# Mutating a nanobody against a halobacterial DUF7344 protein

The target is a DUF7344 domain-containing protein from Halobacteria.

Target sequence: MDLRRFLSSRIARKPPAIDLAPDDVYTVLSAERRRHVLLILDGNVAGKVPLRELARQVASRETDTERSAVSTDSIQPTYVSLYQSHLPVLDRHGAVEWDQELNLICEGNSVSGLANIIREIDDRTQHD

Starting nanobody, numbered sequentially rather than by an antibody scheme: QVQLVESGGGVVQAGGSLRLSCAASGSISSGDSMAWYRQAPGNVRRLVAAIYSNTDYPNYEDSVRGRFTISRDNAENTVSLQMNSLKPEDTAIYYCNVMKIVIDVDWVELSWGQGTQVTVSS

Co-folded model of the target and the binder:
């Protein structure tokens, strides 16, 4: 039994891996809507979400409104912004995989690590 | 099907300005998004600026924010892009786009113009 390896794994928690360069991480995390997308995907058991549902959950977070209460009219600007701006950035850097034919957003390998960074920043910058 | 005709491309020196215009024929509703995309040689087509007609707030790619201004005339079904402080990196084919969506069935239809070349010389 390698005691050094055992103690290392028990004392230091290994952060989830992020398979993006640091500058790409800053790009991906620089927009609030992209941070919402990453948190939503990290919390999703299937690791994939239709774009309409993703837009609904982002709109829910931005307006502090229950998901079932978010109207189609209030989802539409978020849907357009995700489609035109944010999903291309996330997909290009490998943070998500966007199947545009099915309009399905799948988590990439780095979603868990990126979401942990977001939560760590929120925890350290928390306001009352 | 919406048909889109771009105009206003050309060759300009760095620091110069160009104004692109796009006329849409066919049915454009107030809920449709109008946008400009560009494609540099060897790259994929990427958003430059978009305007969602139910809101007054345009969306810009970070690299053009503060230099480019998108505007939309709903009565004339036109979208324009004022490009100031042009850089060699702005050299690309610029495409007009209309995006129609039906959110309830997660459906998207994109219409594209033929493209207009913008070349910024140093």
């Amino acid at each position: 039994m390698d005691l050094r390896r055992f103690l290392s794994s028990r004392i230091a928690r290994k952060p989830p891996a992020i398979d993006l360069a640091p500058d790409d991480v800053y790009t991906v995390l620089s927009a609030e809507r992209r941070r919402h997308v990453l948190l939503i995907l990290d919390g999703n058991v299937a690791g994939k979400v239709p774009l309409r549902e993703l837009a609904r959950q982002v709109a829910s977070r931005e307006t502090d409104t229950e998901r079932s209460a978010v109207s189609t009219d209030s989802i539409q600007p978020t849907y357009v912004s995700l489609y035109q701006s944010h999903l291309p950035v996330l997909d290009r850097h490998g943070a998500v995989e966007w199947d545009q034919e099915l309009n399905l957003i799948c988590e990439g390998n780095s979603v868990s690590g990126l979401a942990n960074i977001i939560r760590e920043i929120d925890d350290r910058t928390q306001h009352d | 099907q919406v048909q889109l005709v771009e105009s206003g491309g050309g060759v300009v020196q760095a620091g110069g300005s160009l104004r692109l215009s796009c006329a849409a024929s066919g049915s454009i509703s107030s809920g449709d998004s109008m946008a400009w995309y560009r494609q540099a040689p060897g790259n994929v087509r990427r958003l430059v600026a978009a305007i969602y007609s139910n809101t007054d707030y345009p969306n810009y790619e970070d690299s053009v924010r503060g230099r480019f201004t998108i505007s939309r005339d709903n009565a004339e079904n036109t979208v324009s892009l004022q490009m100031n402080s042009l850089k060699p990196e702005d050299t690309a084919i610029y495409y007009c786009n209309v995006m129609k969506i039906v959110i309830d069935v997660d459906w998207v239809e994109l219409s594209w113009g033929q493209g207009t070349q913008v070349t910024v010389s140093s």

Every structure and binding effect here is a computational prediction, not a laboratory measurement.

## S33T/D106I

Would the binder be expected to bind better or worse after S33T/D106I? Far worse, according to the prediction.

In the starting design, S33 in CDR1 hydrogen-bonds to the target's Q84. D106 in CDR3 hydrogen-bonds to the target's backbone at L51 and R52, and to its Y79 and N103. The variant has no reliably predicted binding mode. Isoleucine's side chain cannot form hydrogen bonds, which makes D106I the likelier culprit, though threonine's extra methyl group could also matter. The starting design remains the running best.

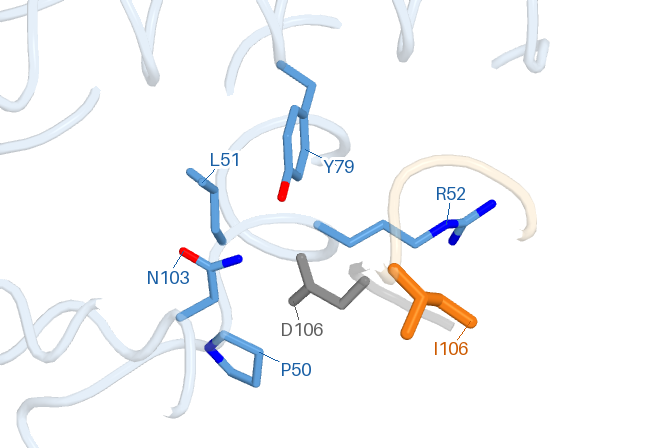
D106I, with the old side chain in gray, the new one in orange and target residues P50, L51, R52, Y79 and N103 in blue. Only one of the repeated predictions is pictured each time, with dashes for its possible hydrogen bonds; the discussion ignores those that don't recur across predictions.

## Y57W/E109K

Does the Y57W/E109K variant hold on to the target more tightly? Seemingly yes; its predicted grip is firmer.

Neither position 57 in CDR2 nor position 109 in CDR3 touches the target consistently, before or after. Elsewhere, the binder's D106 even loses hydrogen bonds to the target's L51 backbone and N103, so the contacts don't explain the gain. Both mutations carry forward into the new running best.

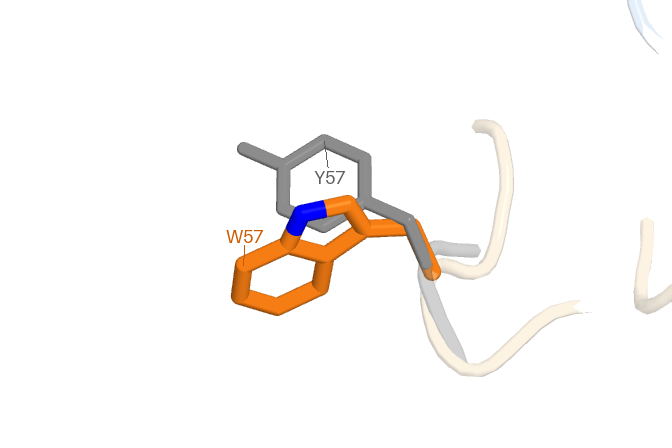
Y57W, with no target residue near enough to be drawn.

## M99K/I103T

Does the M99K/I103T variant outperform the running best at binding? No, it is predicted to underperform badly.

Both CDR3 residues make nonpolar contacts in the running best. M99 rests against the target's V80, Y83 and Q84, while I103 lies against its R52, I75, Q76 and Y79. The variant finds no convincing fit. Plausibly, this largely hydrophobic helical surface suits neither a charged lysine nor a smaller, polar threonine, but their effects cannot be separated. Neither is kept.

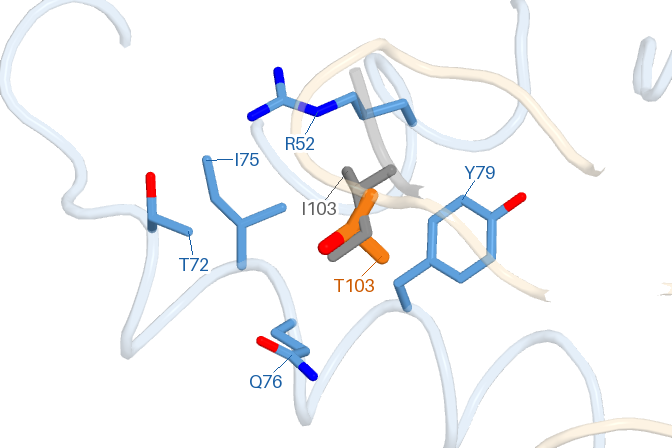
I103T beside target residues R52, T72, I75, Q76 and Y79.

## S33H/V108F

Does S33H/V108F improve binding to the target? No, it makes predicted binding much worse.

Two small binder side chains become rings: S33, which hydrogen-bonds to the target's Q84, and V108 in CDR3, which sits against the target's Y79 and Y83. Crowding at either site is a reasonable guess, although the modelled complex is too uncertain to show it. The running best stands.

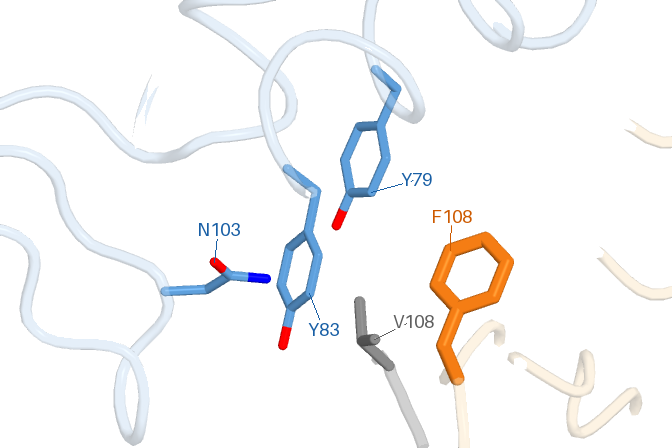
V108F overlaid on the earlier design's pose, with target residues Y79, Y83 and N103.

## S33V/Y52I

Would the S33V/Y52I variant bind the target better or worse than the running best? Better, the prediction says.

Binder position 33 trades its hydrogen bond with the target's Q84 for nonpolar contact with V80. In CDR2, Y52 touches the target's Q76 and V80 and hydrogen-bonds to Q76; I52 keeps only the V80 contact. Elsewhere, framework V44 replaces R46 against the target's R92, and the binder's I103 loses touch with the target's R52.

Both new side chains are branched and hydrophobic, and both meet a target valine. Burying that valine may be worth more than the lost hydrogen bonds, since water can often satisfy polar groups instead. The pair is carried forward and shares the credit.

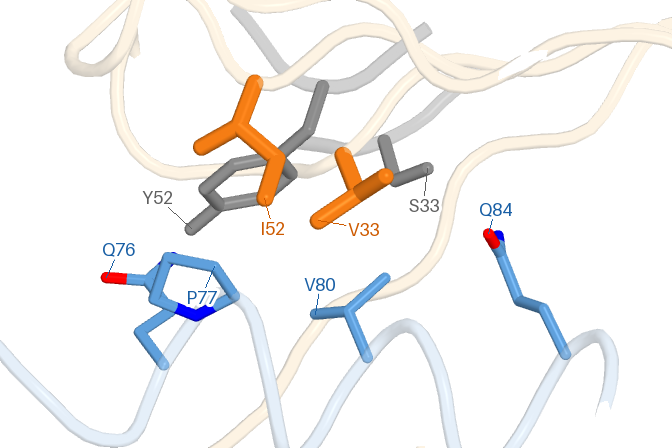
Y52I and S33V with target residues Q76, P77, V80 and Q84.

## I101Y/D106N

Would the binder bind better or worse after I101Y/D106N? Much worse, as computed.

In the running best, CDR3's I101 contacts the target's Q76 and Y79. The binder's D106 forms a salt bridge with the target's R52, along with hydrogen bonds to the R52 backbone and Y79. Asparagine keeps roughly the same shape but lacks the charge, while tyrosine asks for more room than isoleucine. Either change could explain why no dependable complex emerges, and both are dropped.

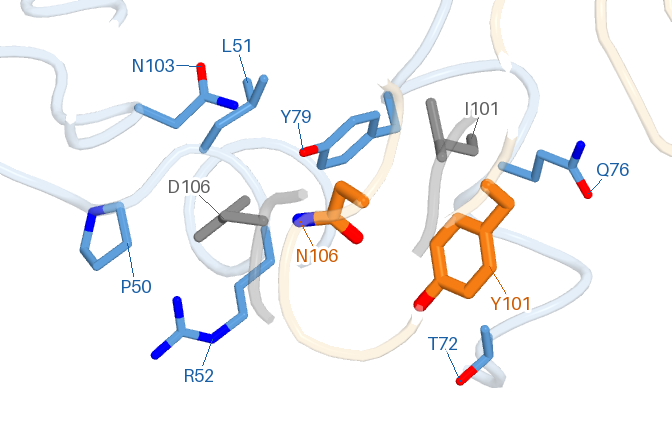
D106N and I101Y overlaid on the earlier design's pose, with target residues P50, L51, R52, T72, Q76, Y79 and N103.

## N59L/M99I

Does the N59L/M99I variant hold on to the target more tightly? Seemingly not; its modelled grip loosens sharply.

N59 in CDR2 has no lasting target contact at this stage, whereas the binder's M99 lies among the target's V80, Y83 and Q84. The variant's placement is uncertain. Isoleucine is hydrophobic too, but it is shorter and branches near the backbone, so the site may need methionine's reach and flexibility. N59L could also be responsible. The running best is unchanged.

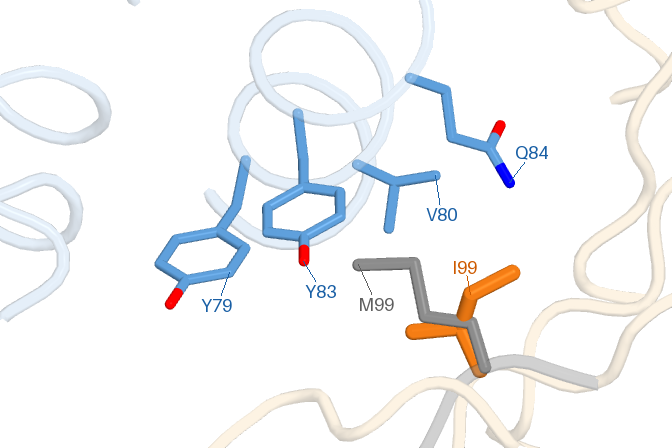
M99I overlaid on the earlier design's pose, with target residues Y79, V80, Y83 and Q84.

## A35I/N59G

Does the A35I/N59G variant outperform the running best at binding? No, it is expected to fall far short.

A35 in CDR1 only grazes the target's Q84, the binder's N59 has no regular partner, and the variant cannot be placed reliably, so contacts say little here. Isoleucine might crowd neighbouring binder residues, or glycine might make CDR2 too flexible. Both mutations are left behind.

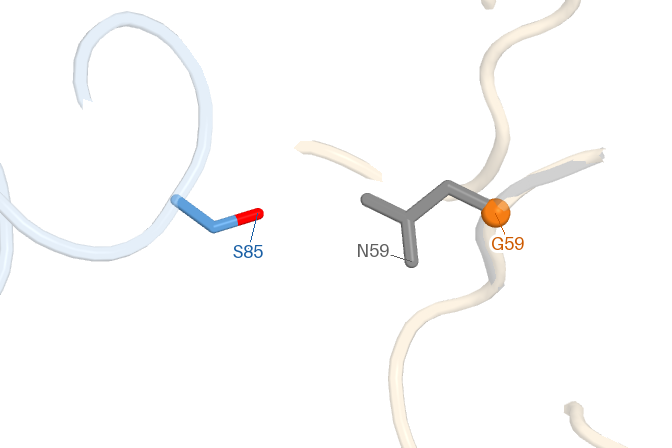
N59G overlaid on the earlier design's pose, with target residue S85.

## T55A/D104G

Does T55A/D104G improve binding to the target? No, computed binding becomes far worse.

T55 in CDR2 makes no persistent contact, and D104 in CDR3 just brushes the target's R52 and T72. Such light contacts don't account for the loss of a well-defined complex. One possibility is that glycine loosens the loop holding the binder's I103 and D106; another is that negative charge near the target's R52 helps. Neither mutation is retained.

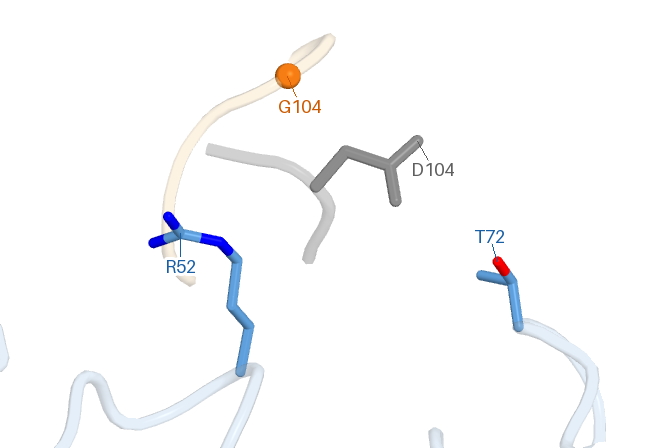
D104G overlaid on the earlier design's pose, with target residues R52 and T72.

## I52P/I103L

Would the I52P/I103L variant bind the target better or worse than the running best? Neither; it is predicted to bind about the same.

Proline at binder position 52 gives up the contact with the target's V80. Leucine at 103 keeps isoleucine's contacts with the target's I75, Q76 and Y79, and adds packing and a backbone hydrogen bond with R52. Meanwhile, the binder's D106 loses its salt bridge but gains hydrogen bonds to the target's L51 backbone and N103. The gains and losses may cancel, and the running best keeps both isoleucines.

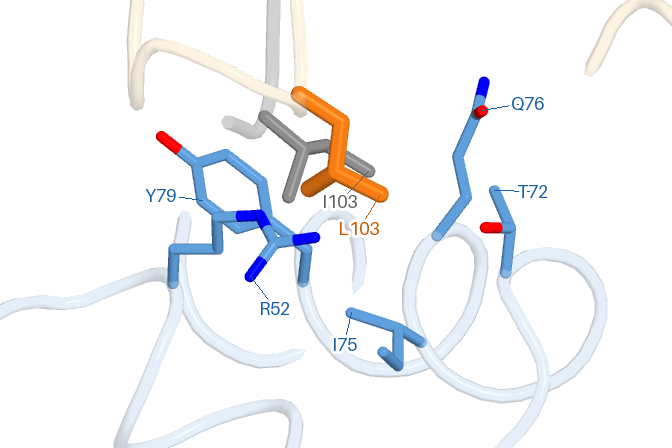
I103L beside target residues R52, T72, I75, Q76 and Y79.

## D104E/K109E

Would the binder bind better or worse after D104E/K109E? Neither; predicted binding is similar.

Glutamate at binder position 104 preserves the negative charge and, like aspartate, only skims the target's R52 and T72. Position 109 returns to its original glutamate and still has no stable contact. This hints that lysine there is not essential, though the reversal is not tested alone. The running best retains D104 and K109.

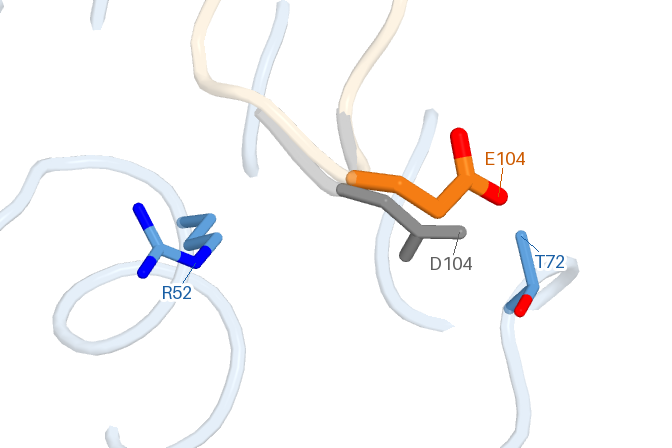
D104E beside target residues R52 and T72.

## M99Y/D106K

Does the M99Y/D106K variant hold on to the target more tightly? Seemingly not; its predicted grip is far weaker.

Lysine at binder position 106 puts a positive charge where aspartate pairs with the target's positive R52, and it cannot accept hydrogen bonds as aspartate does. Tyrosine at 99 puts a rigid ring where methionine fits against the target's V80, Y83 and Q84. Repulsion, crowding or both could be why no clear binding mode remains. The variant is set aside.

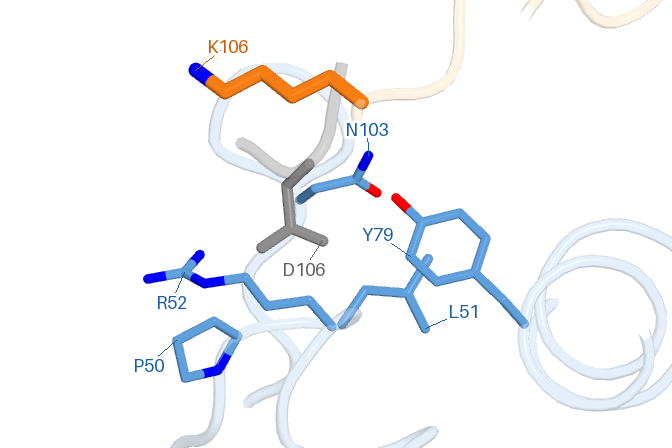
D106K overlaid on the earlier design's pose, with target residues P50, L51, R52, Y79 and N103.

## N59Q/D106K

Does the N59Q/D106K variant outperform the running best at binding? No, it underperforms by a wide margin in the prediction.

Again there is no trustworthy complex. This time the binder's M99 is intact, and the accompanying mutation is a conservative one at a position without regular contact. That strengthens the case that reversing the charge opposite the target's R52 is harmful, although every variant altering the binder's N59 has also fared badly. The running best holds.

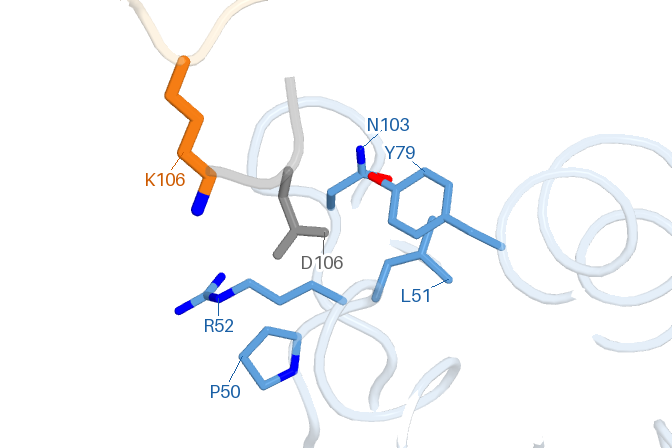
D106K superimposed on the earlier design's pose, near target residues P50, L51, R52, Y79 and N103.

## D56G/P58L/D104E

Does D56G/P58L/D104E improve binding to the target? Yes, it is predicted to.

CDR2 positions 56 and 58 have no sustained target contact before or after, but their neighbours gain some. The binder's W57 now lies against the target's P77 and V80, and its N59 hydrogen-bonds to the target's S85. Adding glycine and removing proline may free the loop to settle onto the helix.

In CDR3, the longer E104 turns a glancing touch into packing with the target's T72, while framework V44 loses contact with the target's R92. D104E brought no gain alongside K109E, which points toward the CDR2 changes without proving it. All three mutations join the running best.

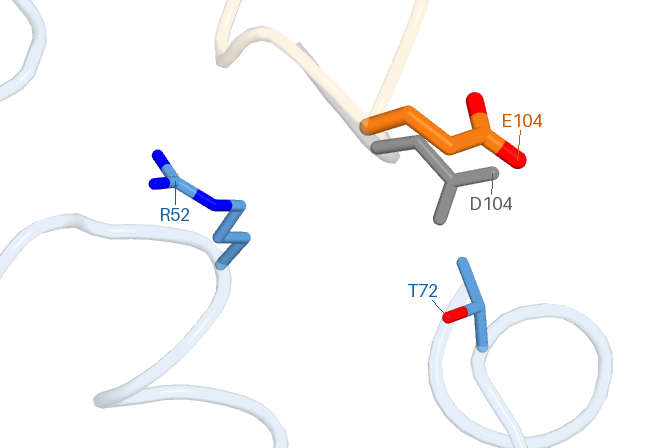
D104E with target residues R52 and T72.

## I52M/W57Y/L110N

Would the I52M/W57Y/L110N variant bind the target better or worse than the running best? Neither; computed binding is about the same.

The binder's I52 now contacts the target's Q76, and methionine reaches V80 as well. Tyrosine at 57 covers the same target residues as tryptophan: P77, V80 and S81. In CDR3, asparagine at 110 replaces leucine's packing against the target's Y83 with a hydrogen bond.

Elsewhere, the binder's T55 gains contact with the target's P77, while G31 loses a backbone hydrogen bond to the target's Q76 and I103 loses contact with the target's T72. These look like even trades, and none is carried forward.

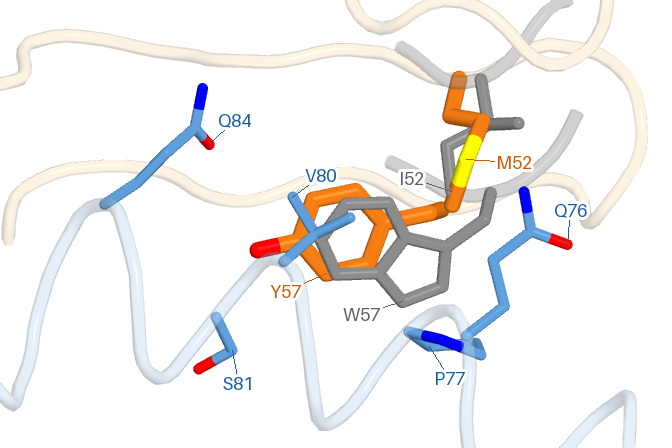
W57Y and I52M with target residues Q76, P77, V80, S81 and Q84.

## The final design: S33V/Y52I/D56G/Y57W/P58L/D104E/E109K

The best design overall combines Y57W/E109K, S33V/Y52I and D56G/P58L/D104E. It is predicted to bind far better than the starting nanobody, and its interface is modelled with confidence.

Final sequence: QVQLVESGGGVVQAGGSLRLSCAASGSISSGDVMAWYRQAPGNVRRLVAAIISNTGWLNYEDSVRGRFTISRDNAENTVSLQMNSLKPEDTAIYYCNVMKIVIEVDWVKLSWGQGTQVTVSS

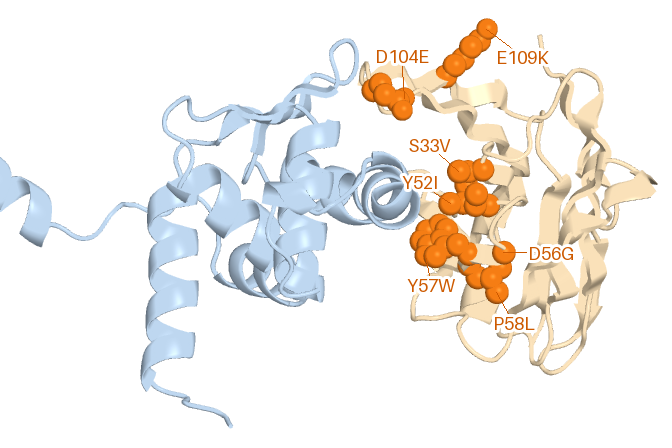
The whole final complex, with the target in pale blue, the binder in pale orange and the side chains that differ from the start as orange spheres.

## What this target wants from a binder

The predictions favor hydrophobic coverage of the target's helical surface from T72 to S85. CDR3 supplies much of it through M99, I101, I103, V108 and L110, with framework L47 against the target's Q84. Around the target's V80, the favored binder has a small nonpolar residue at 33 and an aromatic ring at 57, with N59 free to hydrogen-bond to the target's S85.

They also favor aspartate at binder position 106, where it engages the target's L51, R52, Y79 and N103. Every variant that replaces it, whether with a nonpolar, neutral polar or positive side chain, is predicted to bind far worse.

Some binder positions appear to have latitude in the combinations tried: isoleucine, methionine or proline at 52, tryptophan or tyrosine at 57, isoleucine or leucine at 103, either acidic residue at 104, either charge at 109, and leucine or asparagine at 110.

Because the mutations come in groups, warnings about single positions remain inferences. With that caveat, the predictions argue against replacing the binder's D106, M99 or N59, putting rings at 33, 101 or 108, enlarging A35, making 103 small and polar, or combining T55A with glycine at 104.